# Mutating a minibinder against 6-carboxy-5,6,7,8-tetrahydropterin synthase

Here is our target, 6-carboxy-5,6,7,8-tetrahydropterin synthase: MFTISKQFHFSASHILHGLSDDHPCARLHGHNYIAEVVLASDTLNSVGFVRDYRELSDLKNYIDDKLDHRHLNDVLGDNNTTAERMAKHLYDWSKSRWPEVVAVRISETPKTWAEYRP

And here is the starting minibinder, 92 residues long: RDRDRDRDRDRDHDRLMRELYRLVTRAMERLERRDGRRFRRSRDNGVLYFIILENYIWIHVGDELFVFPRDDPNFWDNATNEQLEQLIEALQ

Structure prediction before any mutation:
């Protein structure tokens, strides 16, 4: 099985609800996110790719247009926008377009990662 | 019982928050005279820049990001004294 990945950066803000009032995430705060999409296939195309990295630019455009410098609670219109839920959101968006997508990973800080892999 | 040290830290934090609030407010007034979507101020050519998007001010200092509501300084509650000092230095 062959695997490729690509990382995308964006900045966004959110508030998480249901935490104690003194928890830092219970107030407005922002992150410099890294999103990593992972594609895998048992077969390669005629030039030896799982998928050309340039084809993933639609995800970059989505992130730049809808997520970057946005307040995620408003944009996603829903529950706590944890790294786990952000990973699933971007997985669902990516999987609908590229059948080779197997996971999305989200980082809110350089040392922490969340992954959605069904 | 280290309440005196906690009180001294809280006093320093409040002082830094007030100072930063004044600097951000002045910077915001200058930014509002420009296009309200995006504006960059380069003190060191790309080290510091501001983005204004509706209800928020976004201040990038190197790899650090500070988000400030235009009308509410609740942002200060999420920052450490070190982060406050870093941003104050960058805005001078």
């Amino acid at each position: 099985m062959f695997t490729i990945s690509k990382q995308f950066h964006f900045s966004a803000s959110h508030i998480l609800h249901g935490l104690s009032d003194d928890h830092p995430c219970a107030r407005l705060h922002g992150h410099n996110y890294i999103a990593e999409v992972v594609l895998a296939s048992d077969t390669l195309n005629s030039v030896g790719f799982v998928r050309d990295y340039r084809e993933l630019s639609d995800l970059k455009n989505y992130i730049d247009d809808k997520l970057d410098h946005r307040h995620l609670n408003d944009v996603l219109g829903d529950n706590n926008t944890t790294a786990e839920r952000m990973a699933k959101h971007l997985y669902d968006w990516s999987k609908s377009r590229w059948p080779e997508v197997v996971a999305v990973r989200i980082s809110e800080t350089p040392k922490t990662w969340a992954e959605y892999r069904p | 019982r280290d309440r005196d040290r906690d009180r001294d830290r809280d006093r320093d934090h409040d002082r830094l928050m007030r100072e930063l609030y004044r600097l951000v407010t002045r910077a915001m007034e200058r930014l509002e005279r420009r296009d309200g979507r995006r504006f960059r101020r380069s003190r060191d050519n790309g080290v510091l820049y501001f983005i204004i998007l509706e209800n928020y001010i976004w201040i990038h200092v190197g790899d650090e990001l500070f988000v400030f509501p235009r009308d509410d300084p609740n942002f200060w509650d999420n920052a450490t004294n070190e982060q406050l000092e870093q941003l104050i230095e960058a805005l001078q």

Let's get our bearings on the target. The site included the strand residues S11 to S13 and H29 to N32, the loop residues R27 and L28, and another loop running from D68 to H71, along with P24 and D74 in helices.

The binder met this surface mostly with its strands. Its I51, L53, W58 and H60 gathered around target H69, while its Y56, L65, V67 and P69 lay across the target's strands and L28. From the binder's loops, D63 made a backbone hydrogen bond to target N32, and N78 hydrogen-bonded to target R27.

Nothing here was tested at the bench: the structures and all effects on binding are a model's predictions. Each mutant was made from, and compared with, the best design up to that point, which we'll call the working design.

## I51V and W58F

The first mutant combined I51V with W58F, and predicted binding was improved. Both side chains became smaller but stayed hydrophobic. On the binder's second strand, valine still rested against target H69. On the third, phenylalanine kept the tryptophan's contacts with target A12, S13 and H69, though not with R70. Elsewhere, binder V67 reached target L28, and binder N78 lost its hydrogen bond to target R27.

Perhaps the smaller pair let the sheet settle more comfortably, but we can't credit either mutation alone. Both entered the working design.

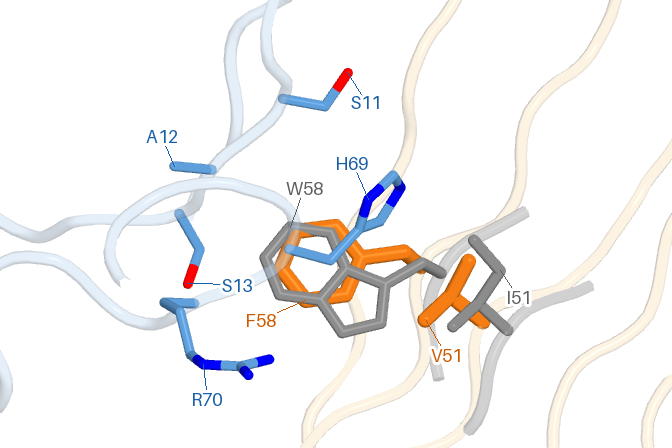
I51V and W58F near target A12, S13, H69 and R70, with old side chains in gray, new ones in orange and target residues in blue. Throughout, dashed lines are the polar contacts of just the one model drawn; the discussion ignores those that don't recur across predictions.

## L65Y

With L65Y, the predicted effect was strongly negative. The leucine, on the binder's fourth strand, had lain against target G30 and H31. With tyrosine there, the binder could not be placed reliably, so we have no new contacts to read. Packing against a glycine means lying close to the backbone, and there may have been no room for a long, rigid ring. Leucine stayed.

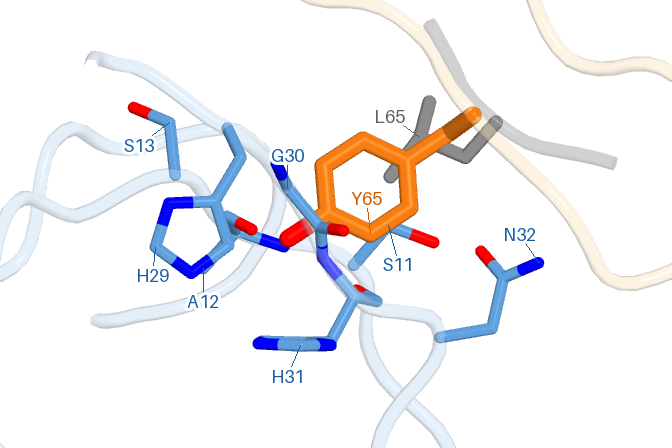
L65Y laid onto the earlier design's pose, with target residues including G30, H31 and N32.

## L53R and F68M

The mutant carrying L53R and F68M was predicted to bind more tightly. In a binder loop, L53 had simply leaned on target H69. Arginine kept that contact and added a hydrogen bond to the backbone of H69, although it brought a positive charge close to target R70. Binder F58 also gained contact with R70. Position 68, on the fourth strand, only grazed target L28 before and after.

The new hydrogen bond is a tempting explanation, but the mutations weren't separated. Both were carried forward.

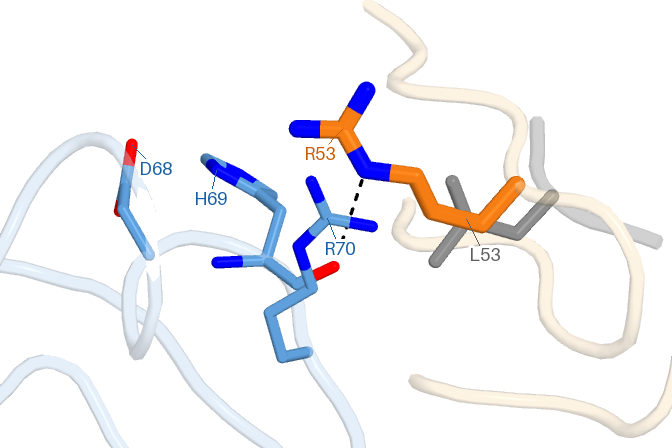
L53R with target D68, H69 and R70.

## F58K

F58K sharply reduced predicted binding. The phenylalanine had been nestled among target A12, S13, H69 and R70, and the lysine mutant gave no dependable bound arrangement. Think about what that swap does: it removes a flat, nonpolar face and puts a charge where it would probably be shielded from water, near a target arginine. Either could have been costly. The working design kept F58.

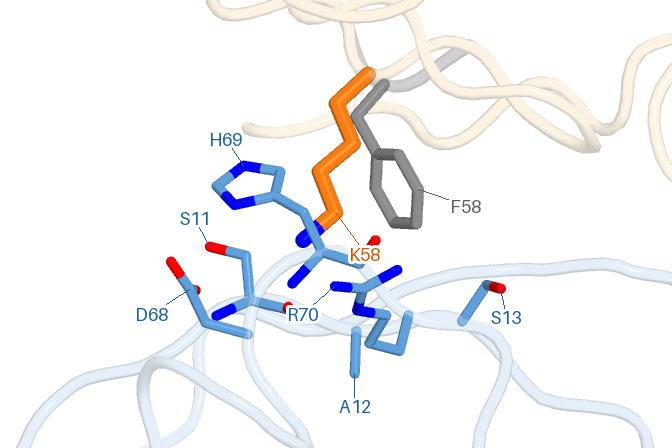
F58K laid onto the earlier design's pose, with target residues including A12, S13, H69 and R70.

## V61L

For V61L, on the third strand, the predicted effect was positive. Neither valine nor leucine made lasting contact with the target, so the contacts don't explain this one. Leucine might have packed better within the binder itself, but that is a guess. It joined the working design.

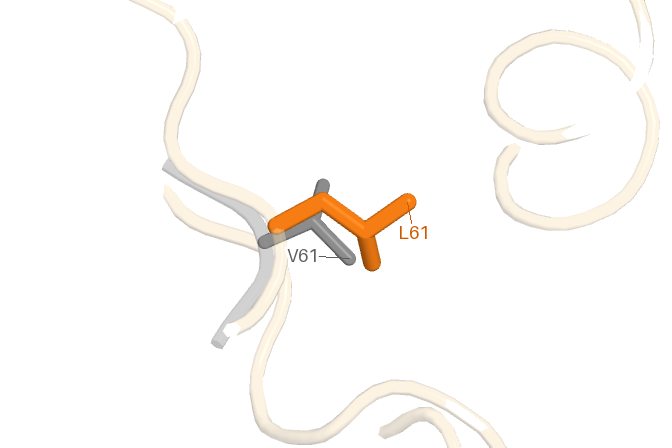
V61L, with no target residue near enough to draw.

## W76D

Then came W76D, and predicted binding was improved. The tryptophan, in a binder loop, had rested against target R27, and the much smaller aspartate did too. Binder R7 also came near R27, putting like charges together. No salt bridge was seen for the aspartate at this stage, but a negative side chain plausibly suited such positive surroundings. D76 was kept.

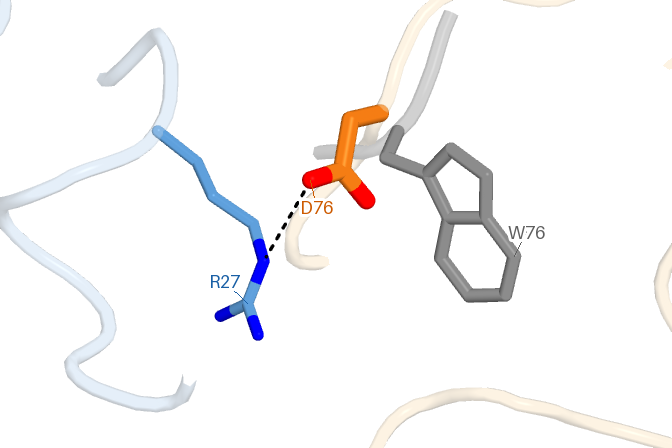
W76D beside target R27.

## V67M

The V67M mutant was predicted to bind more weakly. From the fourth strand, valine had touched target S13 and L28. Methionine kept those contacts and extended to target H29 and G30, while binder R7 no longer sat close to target R27.

All of that sounds helpful, so notice that touching more of the target did not make a better design. One possibility is that the branched, strand-favoring valine held its shape at less cost than a flexible methionine. Valine remained.

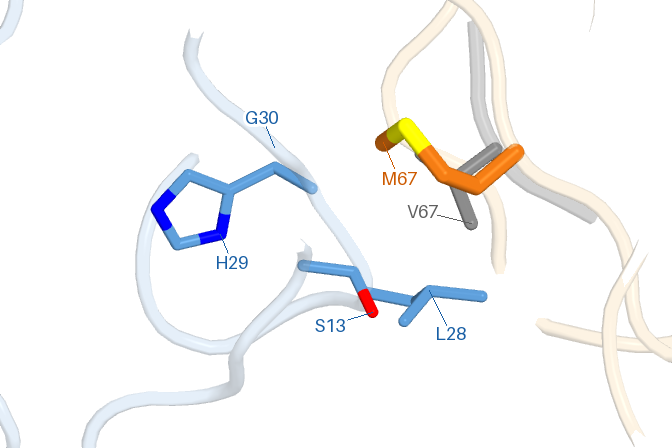
V67M with target S13, L28, H29 and G30.

## F50L

F50L had a positive predicted effect. This position on the second strand had no persistent contact with the target in either form. The one change at the interface was that binder R7 was no longer near target R27. That might have eased some repulsion, but the same thing had happened with V67M, so the contacts offer little explanation. L50 went into the working design.

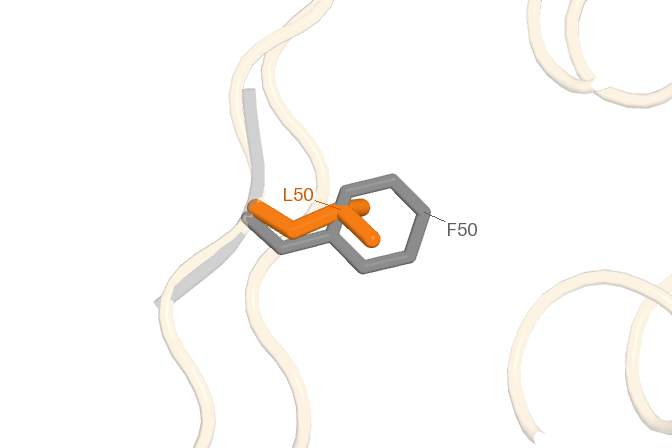
F50L, with no target residue close enough to appear.

## V51P and D76N

When V51P and D76N were made together, predicted binding was reduced. Proline still touched target H69, but binder R53 lost its hydrogen bond to that residue's backbone. Binder D76 had by now formed a salt bridge with target R27, and the neutral asparagine kept the contact without the bridge. New packing, of binder Y49 on target H69 and binder E54 on target R70, did not make up the difference.

Proline may have distorted the strand, the lost charge may have mattered, or both. Neither mutation was kept.

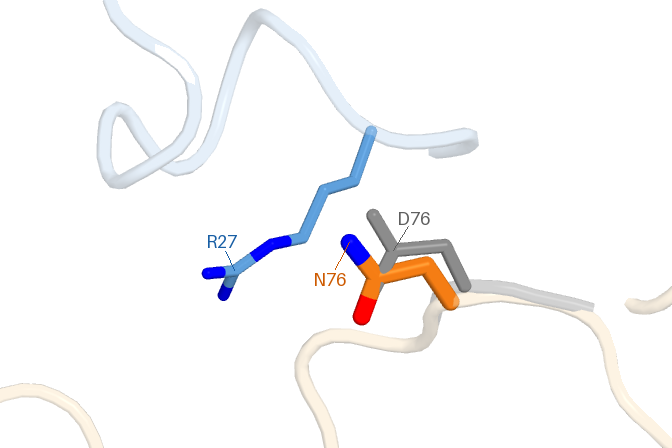
D76N beside target R27.

## F58H and D77P

The pair F58H and D77P was predicted to bind far more weakly. Histidine held on to target A12 and H69 but gave up S13 and R70. In the binder's loop, D77 had only brushed target R27, and proline made no steady contact. Its neighbors D76 and N78 both stopped packing against R27.

So we had a smaller, more polar ring in the sheet and possibly a reshaped loop, and we can't divide the loss between them. The working design stood.

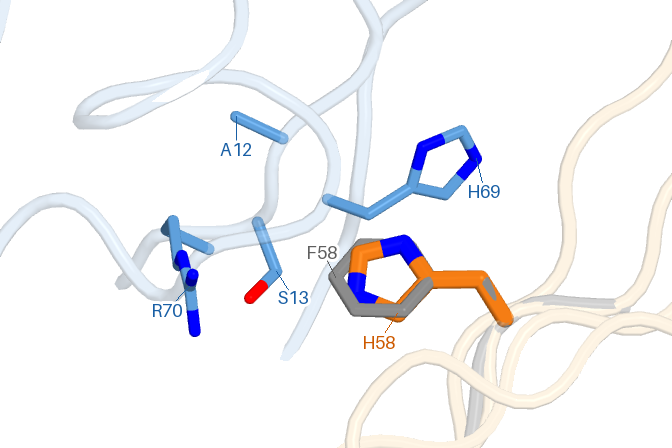
F58H with target A12, S13, H69 and R70.

## E54D

With E54D, predicted binding was essentially unchanged. The glutamate, in a binder loop, had no regular partner on the target, whereas the shorter aspartate formed a salt bridge with target R70. Next door, however, binder R53 traded its hydrogen bond to the backbone of target H69 for one to the backbone of target D64. The gains and the loss may have cancelled. E54 was retained.

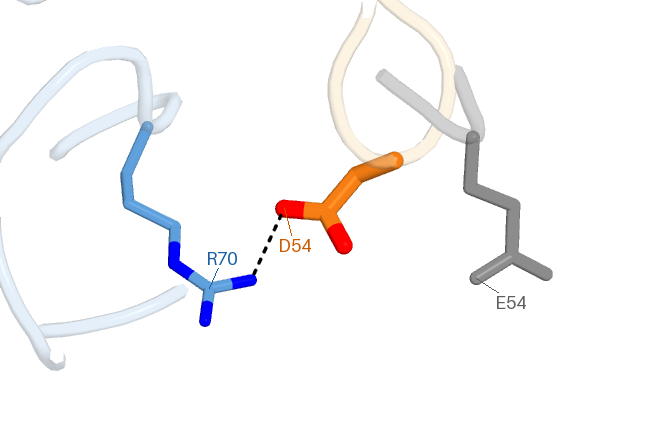
E54D beside target R70.

## H60N

The predicted effect of H60N was negative. From the third strand, histidine had hydrogen-bonded to target H69. Asparagine bonded to target S11 and N32 instead. The backbone hydrogen bond to N32 also passed from binder D63 to G62, and binder L65 picked up target S11.

Hydrogen bonds, it seems, weren't interchangeable here, and the link to H69 may have been worth more than its replacements. Histidine stayed.

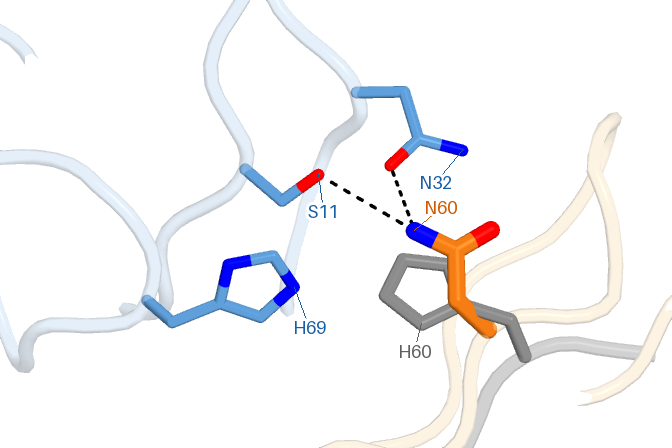
H60N with target S11, N32 and H69.

## N45G and N78D

N45G together with N78D greatly reduced predicted binding. Both lay in binder loops, and position 45 had no stable target contact either way. N78, in the working design, packed against target P24 and R27 and hydrogen-bonded to both, in P24's case through the backbone. Aspartate lost all of this. Binder F75 also left target L28, and binder D76 left target R27. That arginine now paired with binder D35, with the like-charged binder R34 nearby.

Asparagine's amide can donate a hydrogen bond to a backbone carbonyl, and a carboxylate cannot. That could explain why the loop let go, although N45G may have contributed. Both mutations were dropped.

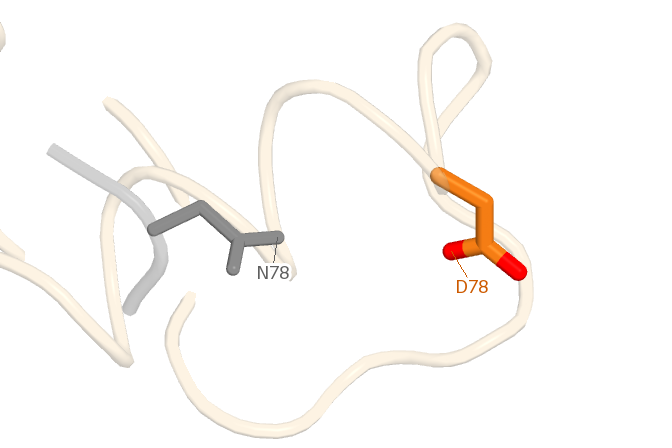
N78D, with the old binder laid onto the new pose and no target residue near enough to draw.

## V51Q

The V51Q mutant was predicted to bind much more weakly. Glutamine still lay against target H69, as valine had, while the salt bridge from binder D76 to target R27 disappeared. Those contacts hardly account for so large an effect. A reasonable inference is that this position suited a compact, hydrophobic strand former, and glutamine is long and polar. V51 remained.

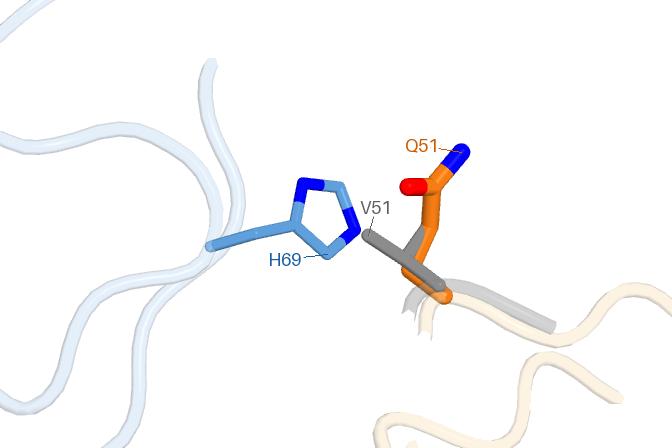
V51Q beside target H69.

## Y56M and F58D

For Y56M with F58D, the predicted effect was strongly negative. Binder Y56 had covered target L28 and H71, and binder F58 had covered target A12, S13, H69 and R70. With both rings gone from the third strand, no trustworthy complex emerged. That echoed F58K and suggested that neither charge was welcome at position 58, though losing the tyrosine may have hurt too. Neither mutation went forward.

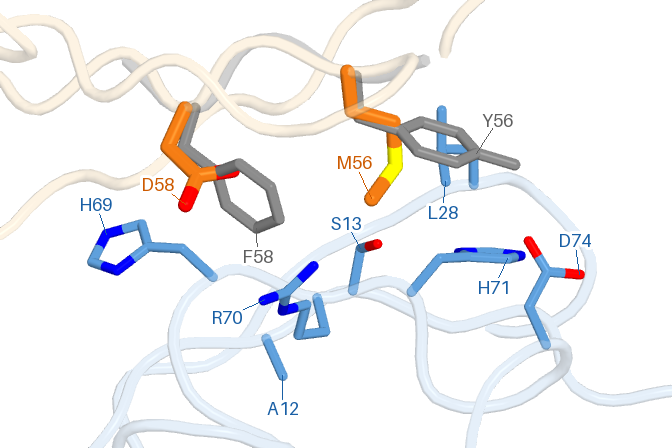
Y56M and F58D laid onto the earlier design's pose, with target residues including A12, S13, L28, H69, R70 and H71.

## R53V and F58M

R53V combined with F58M reduced predicted binding. Valine touched target H69 and R70, but its side chain could not replace the arginine's hydrogen bonds, which by now reached the backbones of target D68 and H69. Methionine kept target A12, H69 and R70 and lost S13. Elsewhere, binder E54 came near the like-charged target D74, and binder V67 reached target H29.

The setback was smaller than in the mutants with lysine, histidine or aspartate at position 58. That fits a preference for a nonpolar side chain, though the accompanying mutations blur the comparison. R53 and F58 stayed.

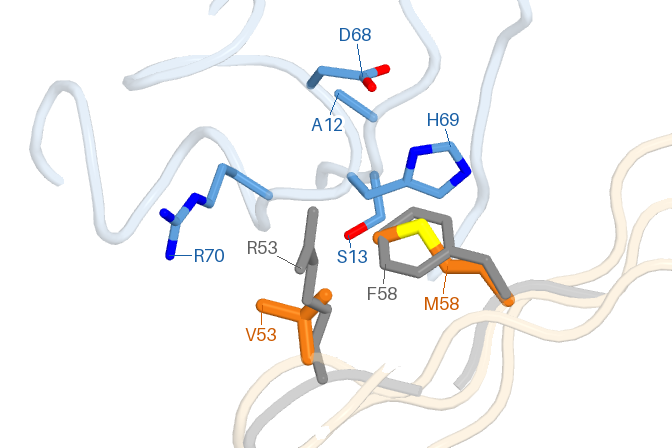
R53V and F58M with target A12, S13, D68, H69 and R70.

## L65V and N78D

With L65V and N78D, the binder was predicted to bind far more weakly. Valine preserved the leucine's contacts with target G30 and H31 and added N32. Aspartate again lost the asparagine's hold on target P24 and R27, and binder D35 again paired with R27. Binder F58, F75 and D76 stopped packing against target R70, L28 and R27, respectively.

Seeing the same loop come away in both N78D mutants points toward that mutation, but it was never made alone, and the effect of L65V remains open. Neither was adopted.

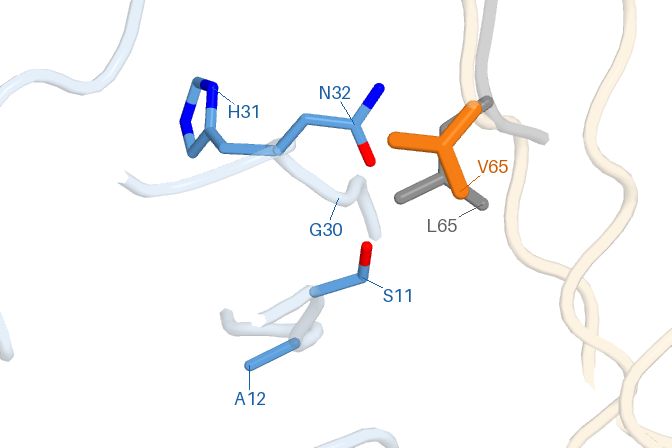
L65V with target S11, A12, G30, H31 and N32.

## The resulting design

The best design overall carried F50L, I51V, L53R, W58F, V61L, F68M and W76D. Its predicted binding was greatly improved over the start, and its interface was modelled with confidence.

Here is its sequence: RDRDRDRDRDRDHDRLMRELYRLVTRAMERLERRDGRRFRRSRDNGVLYLVIRENYIFIHLGDELFVMPRDDPNFDDNATNEQLEQLIEALQ

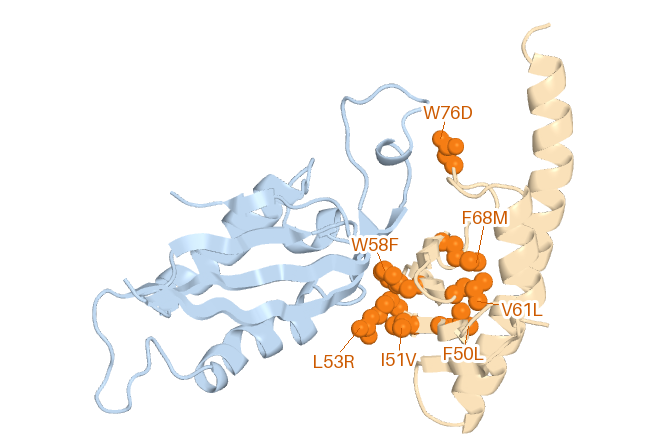
The whole final complex, with the target in pale blue, the binder in pale orange and the side chains that differ from the start as orange spheres.

## What this target wants from a binder

So what should you take away? The predictions favored a largely nonpolar sheet with an aromatic residue at binder position 58, against target A12, S13, H69 and R70. The best design had phenylalanine there and a compact valine at 51. Binder L65 covered target G30 and H31, while binder Y56, V67, P69 and F75 surrounded target L28.

Around that patch, the predictions favored particular polar partners: binder H60 bonding to target H69, an arginine at 53 reaching that same loop's backbone, an aspartate at 76 beside target R27, and an asparagine at 78 bonding to target P24 and R27. Leucines at binder positions 50 and 61 were favored too, even without steady target contact.

On these predictions, avoid charged or polar residues at binder position 58, glutamine at 51, tyrosine at 65, methionine at 67 and asparagine at 60. Be wary of aspartate at 78 and proline at 51 or 77, though these appeared only alongside other mutations. And when a mutation adds a contact, ask what it has displaced, because several mutants found new partners on the target and were still predicted to bind more weakly.